The target is a Nuclear transport factor 2 family protein from Pseudomonas.

Target sequence: MSRKQTAEDKIAKVLDSYHAYLKEWKYDEKKSLFSSGGWVFKGKNHTAHEMNSKILARRNQDVQKILKITSESNAGTGDTSLSAQ

Starting binder, a 93-residue minibinder: MRELASIQFVVGRRFIEITAYLDDDGNLIARIDEIDPLTSRPKRLATVKVKGAKPKEMRRALKRVLIARLGMEEEFAEEQAYALADLVRAELQ

Predicted complex (target, then binder):
């Protein structure tokens, strides 16, 4: 059974992905004394500043996705057709 | 009041931003906001104030508030509190 994907469902997927991305970052207290930093992402160490910069960049990307989803839903309310392929 | 650092994350479907400040009396303040991603408009959820510029005390208080007010999992709340505290410590040096 297929179900029409709403803007809300699309936004939820973006947020779930962002939450998963945030959970990939782990604090390693033992490595925090090294100049490379104590924040681990995909096996590499980062400082708190490097981590925060990457998380902010990802947030901005995900916000743009949400804005696009919302804009397409509002603009296409009368023109949105699921018969188109 | 001087902004030192901020972090951002999500809890469920809620965009959360926590901003740390140093007030005019030298106290650390963390403001926990929910952000509307469409308008960037904040809604204040909680404020944590710690006497003196003590990042460790701010981290402890912030973790408790995140768990109590937002229902965050302990490990995730701890990691977010550490992230803000690390950034604040760097700014205070």
């Amino acid at each position: 059974m297929s179900r029409k994907q709403t803007a809300e469902d699309k936004i939820a997927k973006v947020l779930d992905s962002y939450h998963a991305y945030l959970k990939e970052w782990k604090y390693d207290e033992k490595k925090s004394l090294f100049s490379s930093g104590g924040w681990v992402f995909k096996g590499k160490n980062h400082t708190a500043h490097e981590m925060n910069s990457k998380i902010l960049a990802r947030r901005n990307q995900d916000v743009q996705k949400i804005l696009k989803i919302t804009s397409e839903s509002n603009a296409g309310t009368g023109d949105t057709s699921l018969s188109a392929q | 009041m001087r902004e030192l650092a901020s972090i951002q994350f999500v809890v469920g479907r809620r965009f959360i931003e926590i901003t740390a400040y140093l007030d005019d009396d030298g106290n650390l303040i963390a403001r926990i906001d929910e952000i509307d991603p469409l308008t960037s408009r904040p809604k204040r959820l909680a404020t944590v104030k710690v006497k003196g510029a003590k990042p460790k005390e701010m981290r402890r208080a912030l973790k408790r508030v995140l768990i109590a007010r937002l229902g965050m999992e302990e490990e995730f709340a701890e990691e977010q509190a550490y992230a803000l505290a690390d950034l604040v410590r760097a700014e205070l040096q």

Everything said here about structure and binding is a computer prediction, and none of it has been measured.

What happens when the starting design, our first lead, takes F15→L and D86→S together? The variant comes out far behind in the prediction, and the lead stays as it is. In the lead, the binder's F15, on a strand, packs against the target's L15, R59, V63 and I66, while D86, on the second helix, hydrogen-bonds to W39 and packs on A48. The model finds no dependable placement for the variant, so the pair can't be untangled here.

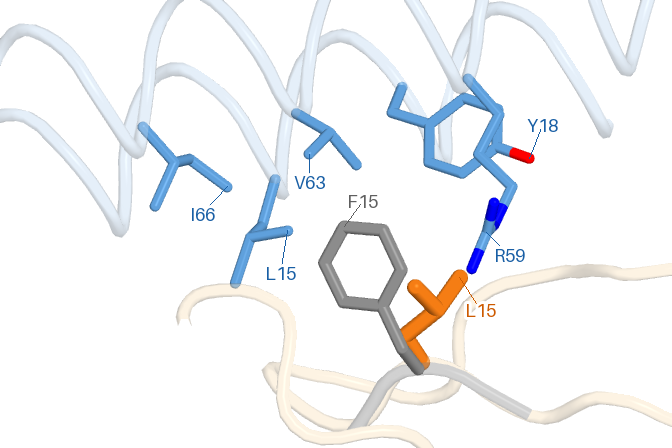
F15→L on the binder, laid onto the earlier design's pose, with the old side chain in gray, the new one in orange and target residues L15, Y18, R59, V63 and I66 in blue. These views use one predicted model apiece and draw its polar contacts as dashes; the text follows the consensus of the predictions, so the two can differ.

Can position 15 take a larger aromatic, F15→W? This substitution is predicted to be neutral, and the lead is kept. W15 holds all four of F15's target contacts and adds Y18, but the binder's L38 loses its packing on T70. The gain and the loss may roughly cancel.

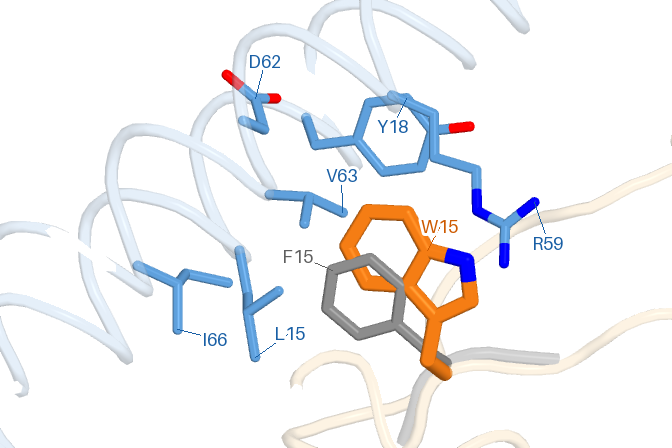
F15→W on the binder, near target residues L15, Y18, R59, D62, V63 and I66.

What does E75→P do on the second helix? It is predicted to be highly damaging, so the lead doesn't change. E75 forms a salt bridge with the target's K26. Proline has no charge to offer that lysine and also fits poorly within a helix; either could explain the result, and this variant can't separate them.

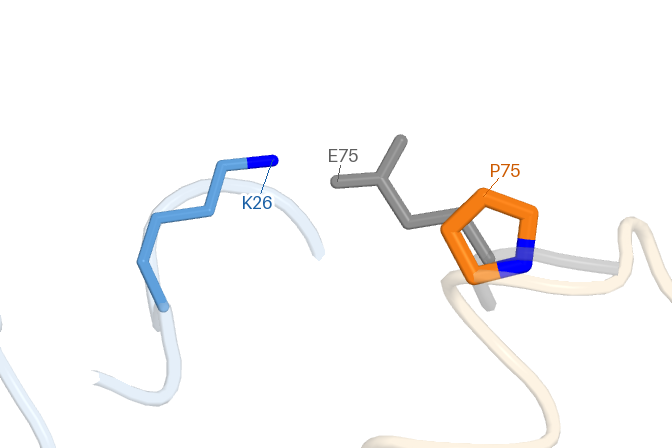
E75→P on the binder, facing target residue K26.

How does the lead respond to F9→I on the first strand combined with L38→F in a loop? The variant ranks lower, a plain loss rather than a collapse in rank, and is set aside. F9 makes only light contact with the target's Y18 and L22, whereas L38 packs on L67 and T70. The variant has no reliable predicted pose, so its contacts don't show which substitution matters more.

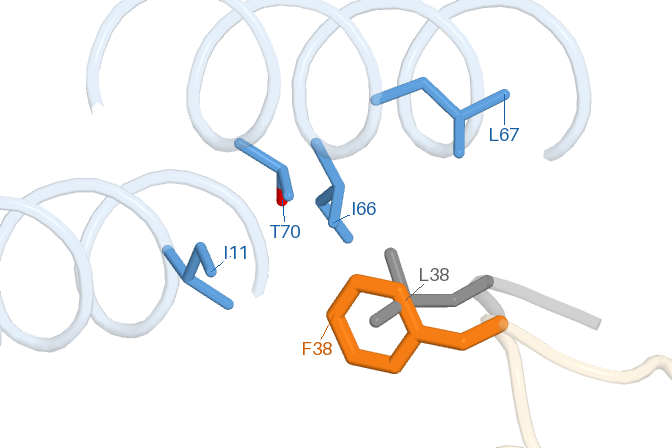
L38→F on the binder, near target residues I11, I66, L67 and T70.

Would Q8→I and D86→Y work as a pair? The predicted effect is strongly negative, and the lead stands. Q8, on the first strand, packs on the target's R59, and D86 again supplies the hydrogen bond to W39 and the packing on A48. Isoleucine gives up the polar group of Q8, and tyrosine gives up the charge of D86, but the blame can't be divided between them.

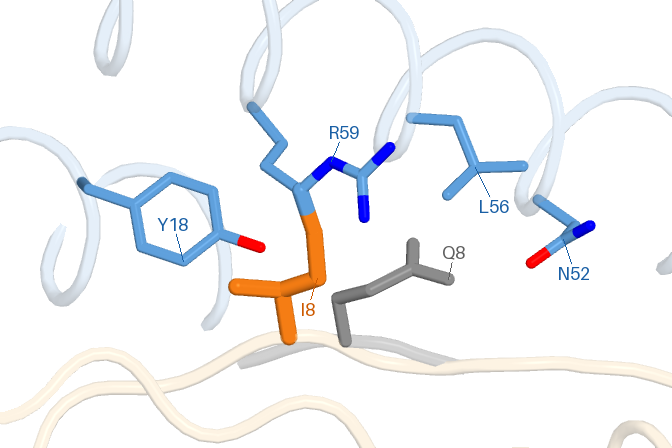
Q8→I on the binder, near target residues Y18, N52, L56 and R59.

What if F15→L returns, this time with R41→Q? The variant comes out ahead in the prediction and becomes the current lead. The binder's new L15 now packs on the target's Y18 instead of on L15, R59, V63 and I66, while position 41 has no steady target contact before or after. Fewer contacts don't explain a gain, and the two substitutions can't be credited separately. Still, leucine at 15 is evidently compatible with a good prediction, which suggests that D86→S did much of the harm in the first variant.

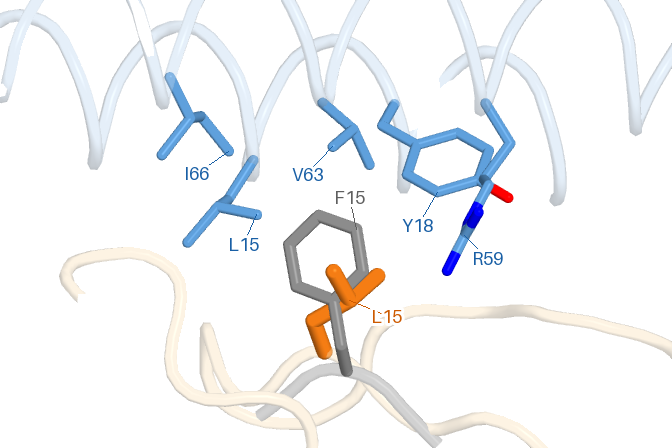
F15→L on the binder, near target residues L15, Y18, R59, V63 and I66.

Does T39→I, in the loop beside L38, make a difference? It is predicted to be severely deleterious, and the lead is retained. T39 has no steady contact with the target, and the variant yields no trustworthy pose, so the contacts offer no explanation. A residue can matter to the prediction without touching the partner.

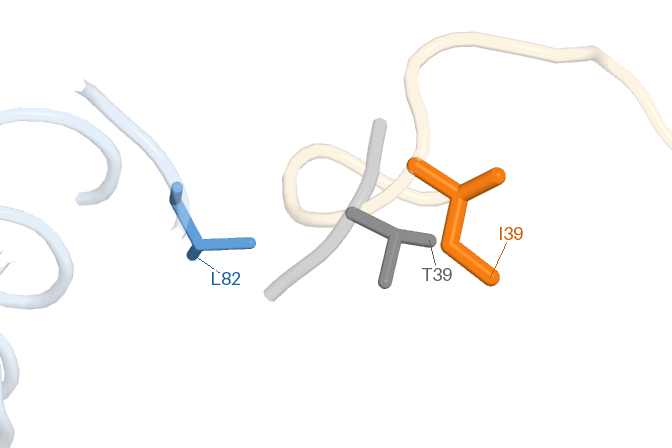
T39→I on the binder, with target residue L82.

Can L38 be exchanged for its close relative, L38→I? The variant ranks far lower, and the lead is unchanged. In the current lead, L38 only grazes the target's I11 and T70. Both side chains are greasy and equal in size, so neither polarity nor bulk accounts for the drop, and the contacts leave it unexplained.

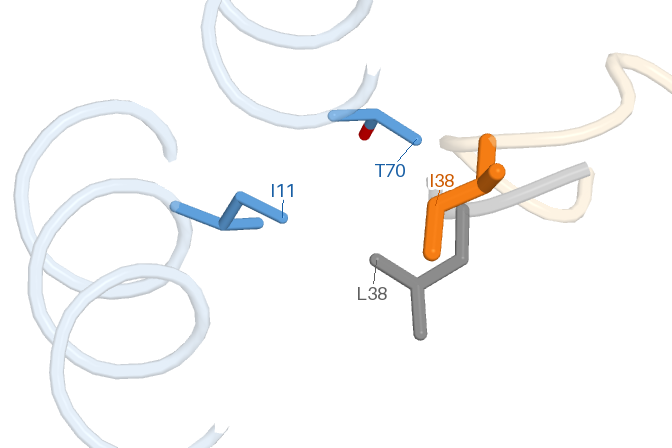
L38→I on the binder, near target residues I11 and T70.

How about R13→Y in a loop together with L87→F on the second helix? This pair comes out far behind in the prediction and isn't carried forward. R13 packs on the target's A12 and forms a salt bridge with D16; L87 packs on A48, H49 and N52. Tyrosine can't replace arginine's positive charge opposite D16, which may be part of the problem, though the change at 87 is tangled up with it.

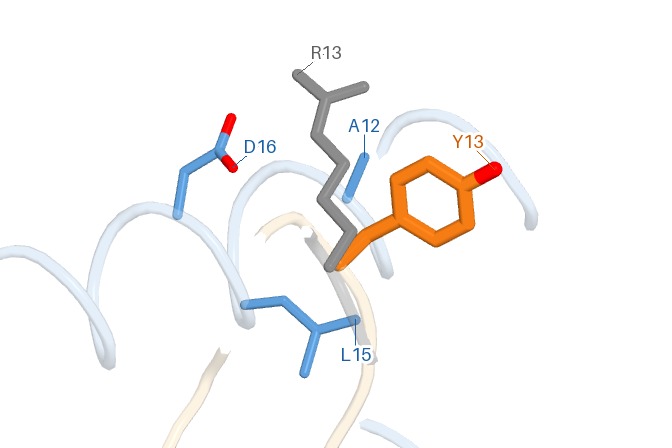
R13→Y on the binder, laid onto the earlier design's pose, near target residues A12, L15 and D16.

What does position 87 do when trimmed alone, L87→A? The substitution is predicted to be very damaging, and the lead remains. L87 fills space against the target's A48, H49 and N52. Alanine is much smaller, so the likely cause is lost packing.

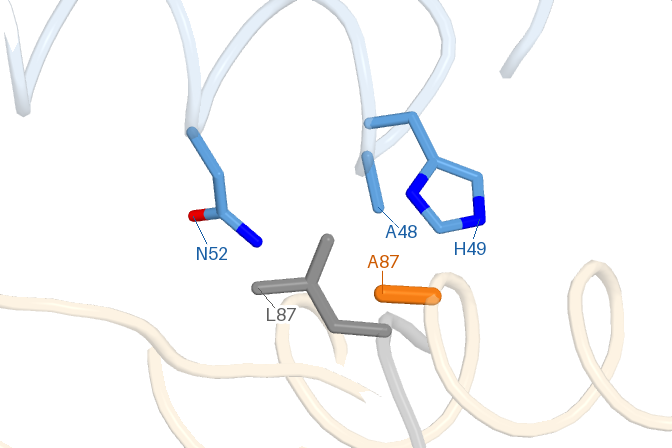
L87→A on the binder, near target residues A48, H49 and N52.

Is an aromatic needed at 76, or will F76→T do? The predicted effect is sharply negative, and the lead holds. F76 packs on the target's H19, L22 and K23. Threonine is smaller, more polar and not aromatic, so it probably can't cover the same patch.

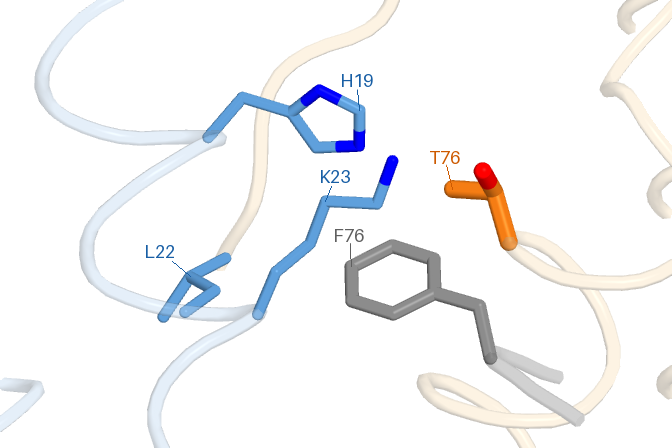
F76→T on the binder, near target residues H19, L22 and K23.

Can the loop residue P37 become leucine, P37→L? It is predicted to be tolerated, with no real change in rank, so the lead stays. P37 packs on the target's I66; L37 keeps that contact and adds the target's L15. Meanwhile the binder's own L15 loses its packing on Y18, which may offset the gain.

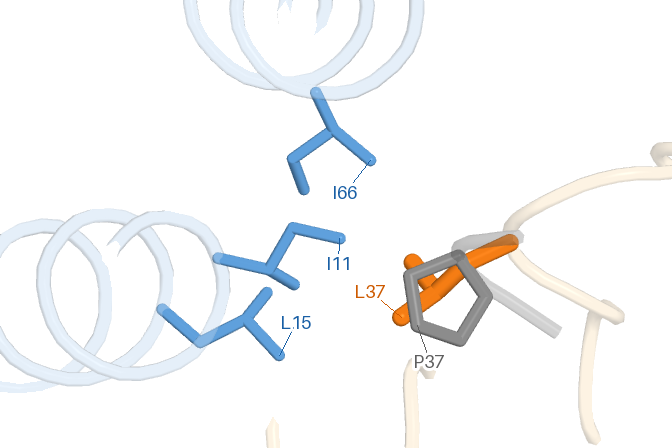
P37→L on the binder, near target residues I11, L15 and I66.

What does a bigger side chain do on the second helix, A83→L? This one is predicted to be advantageous, and it becomes the current lead. A83 packs only on the target's W39, while L83 keeps W39 and reaches A48 and M51 as well. The neighboring Y82 loses a hydrogen bond to E29, but the added greasy contact seems to outweigh it.

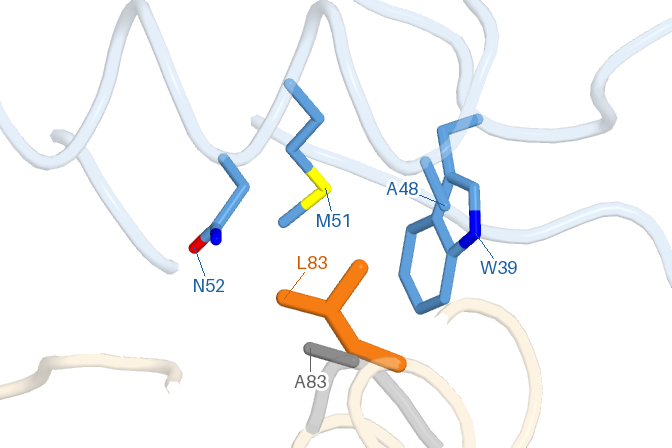
A83→L on the binder, near target residues W39, A48, M51 and N52.

What follows from changing two residues of the first strand, I7→A and F9→Y? The variant ranks far below the lead, which is kept. I7 lightly touches the target's N52, and F9 packs on L22. Alanine removes bulk and tyrosine adds a polar group near a greasy leucine, but this pair doesn't reveal which change hurts.

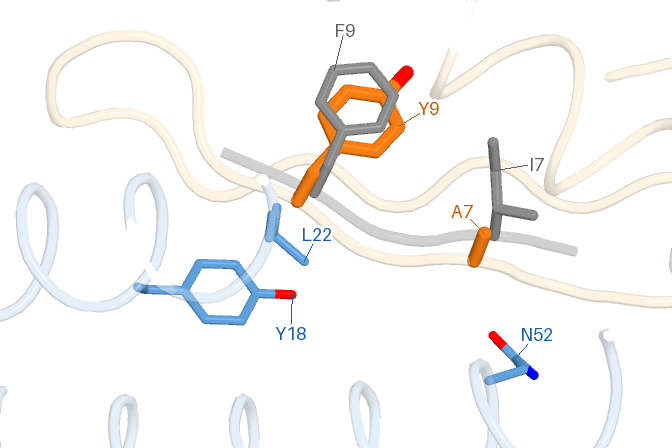
F9→Y and I7→A on the binder, near target residues Y18, L22 and N52.

Does position 8 accept an aromatic, Q8→F? The variant ranks higher and becomes the new lead. Q8 packs on the target's R59; F8 keeps that contact and adds L56. A large, greasy ring plausibly suits leucine better than a polar side chain does.

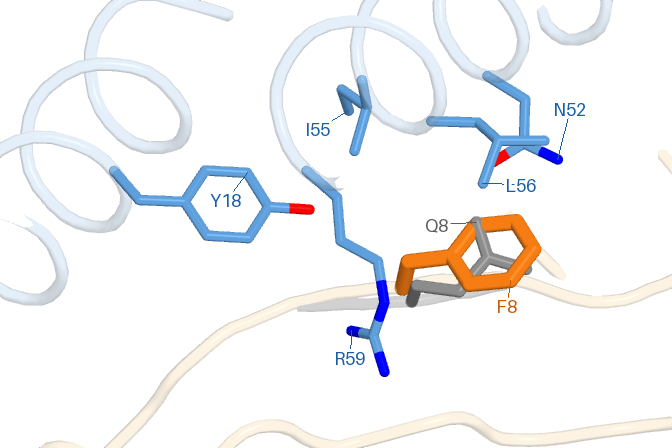
Q8→F on the binder, near target residues Y18, N52, I55, L56 and R59.

Finally, what if that ring gives way to isoleucine, F8→I, alongside R13→G? The pair is predicted to be heavily deleterious, and the lead survives. F8 packs on the target's L56 and R59, while R13 packs on A12 and L15 and pairs with D16. Glycine has no side chain to supply that charge, a likely contributor, but the share owed to F8→I stays unknown.

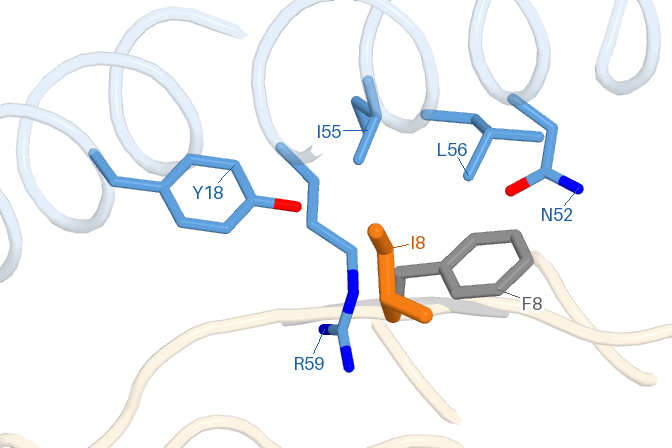
F8→I on the binder, laid onto the earlier design's pose, near target residues Y18, N52, I55, L56 and R59.

The overall best is therefore the lead carrying F15→L, R41→Q, A83→L and Q8→F, predicted to rank far above the starting design.

Final binder: MRELASIFFVVGRRLIEITAYLDDDGNLIARIDEIDPLTSQPKRLATVKVKGAKPKEMRRALKRVLIARLGMEEEFAEEQAYLLADLVRAELQ

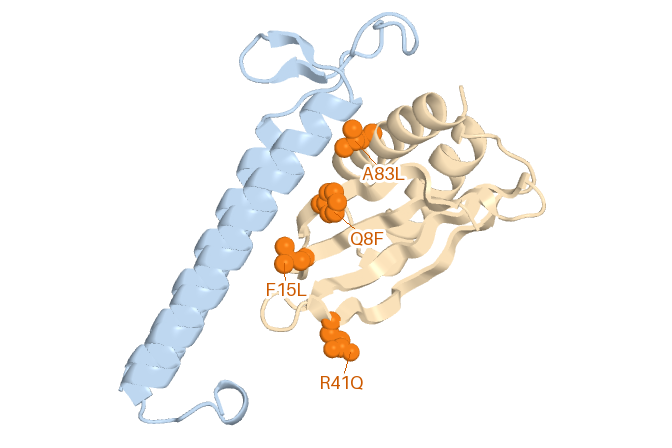
The whole final complex, with the target in pale blue, the binder in pale orange and the changed side chains as orange spheres.

What does this target want from a binder? The predictions favor a greasy second helix: an aromatic at 76 against H19, L22 and K23, and leucines at 83 and 87 around W39, A48, M51, H49 and N52. Shrinking 87 or replacing the aromatic at 76 with threonine is best avoided. On the first strand, phenylalanine at 8 suits L56 and R59; isoleucine there fared badly twice, though always with a partner change.

Charge matters at the edges. Keeping R13 opposite D16 and D86 beside W39 looks prudent, although both were only ever changed in company. E73 also pairs with K23 in the final model, but it was never tested. Proline at 75 is to be avoided, yet E75's salt bridge is absent from the final interface, so that contact itself may not be essential.

Position 15 is more forgiving, accepting phenylalanine, tryptophan or, alongside R41→Q, leucine, and position 37 takes proline or leucine. The loop at 38 and 39 is best left alone: isoleucine at either place is predicted to be costly, for reasons the contacts don't show.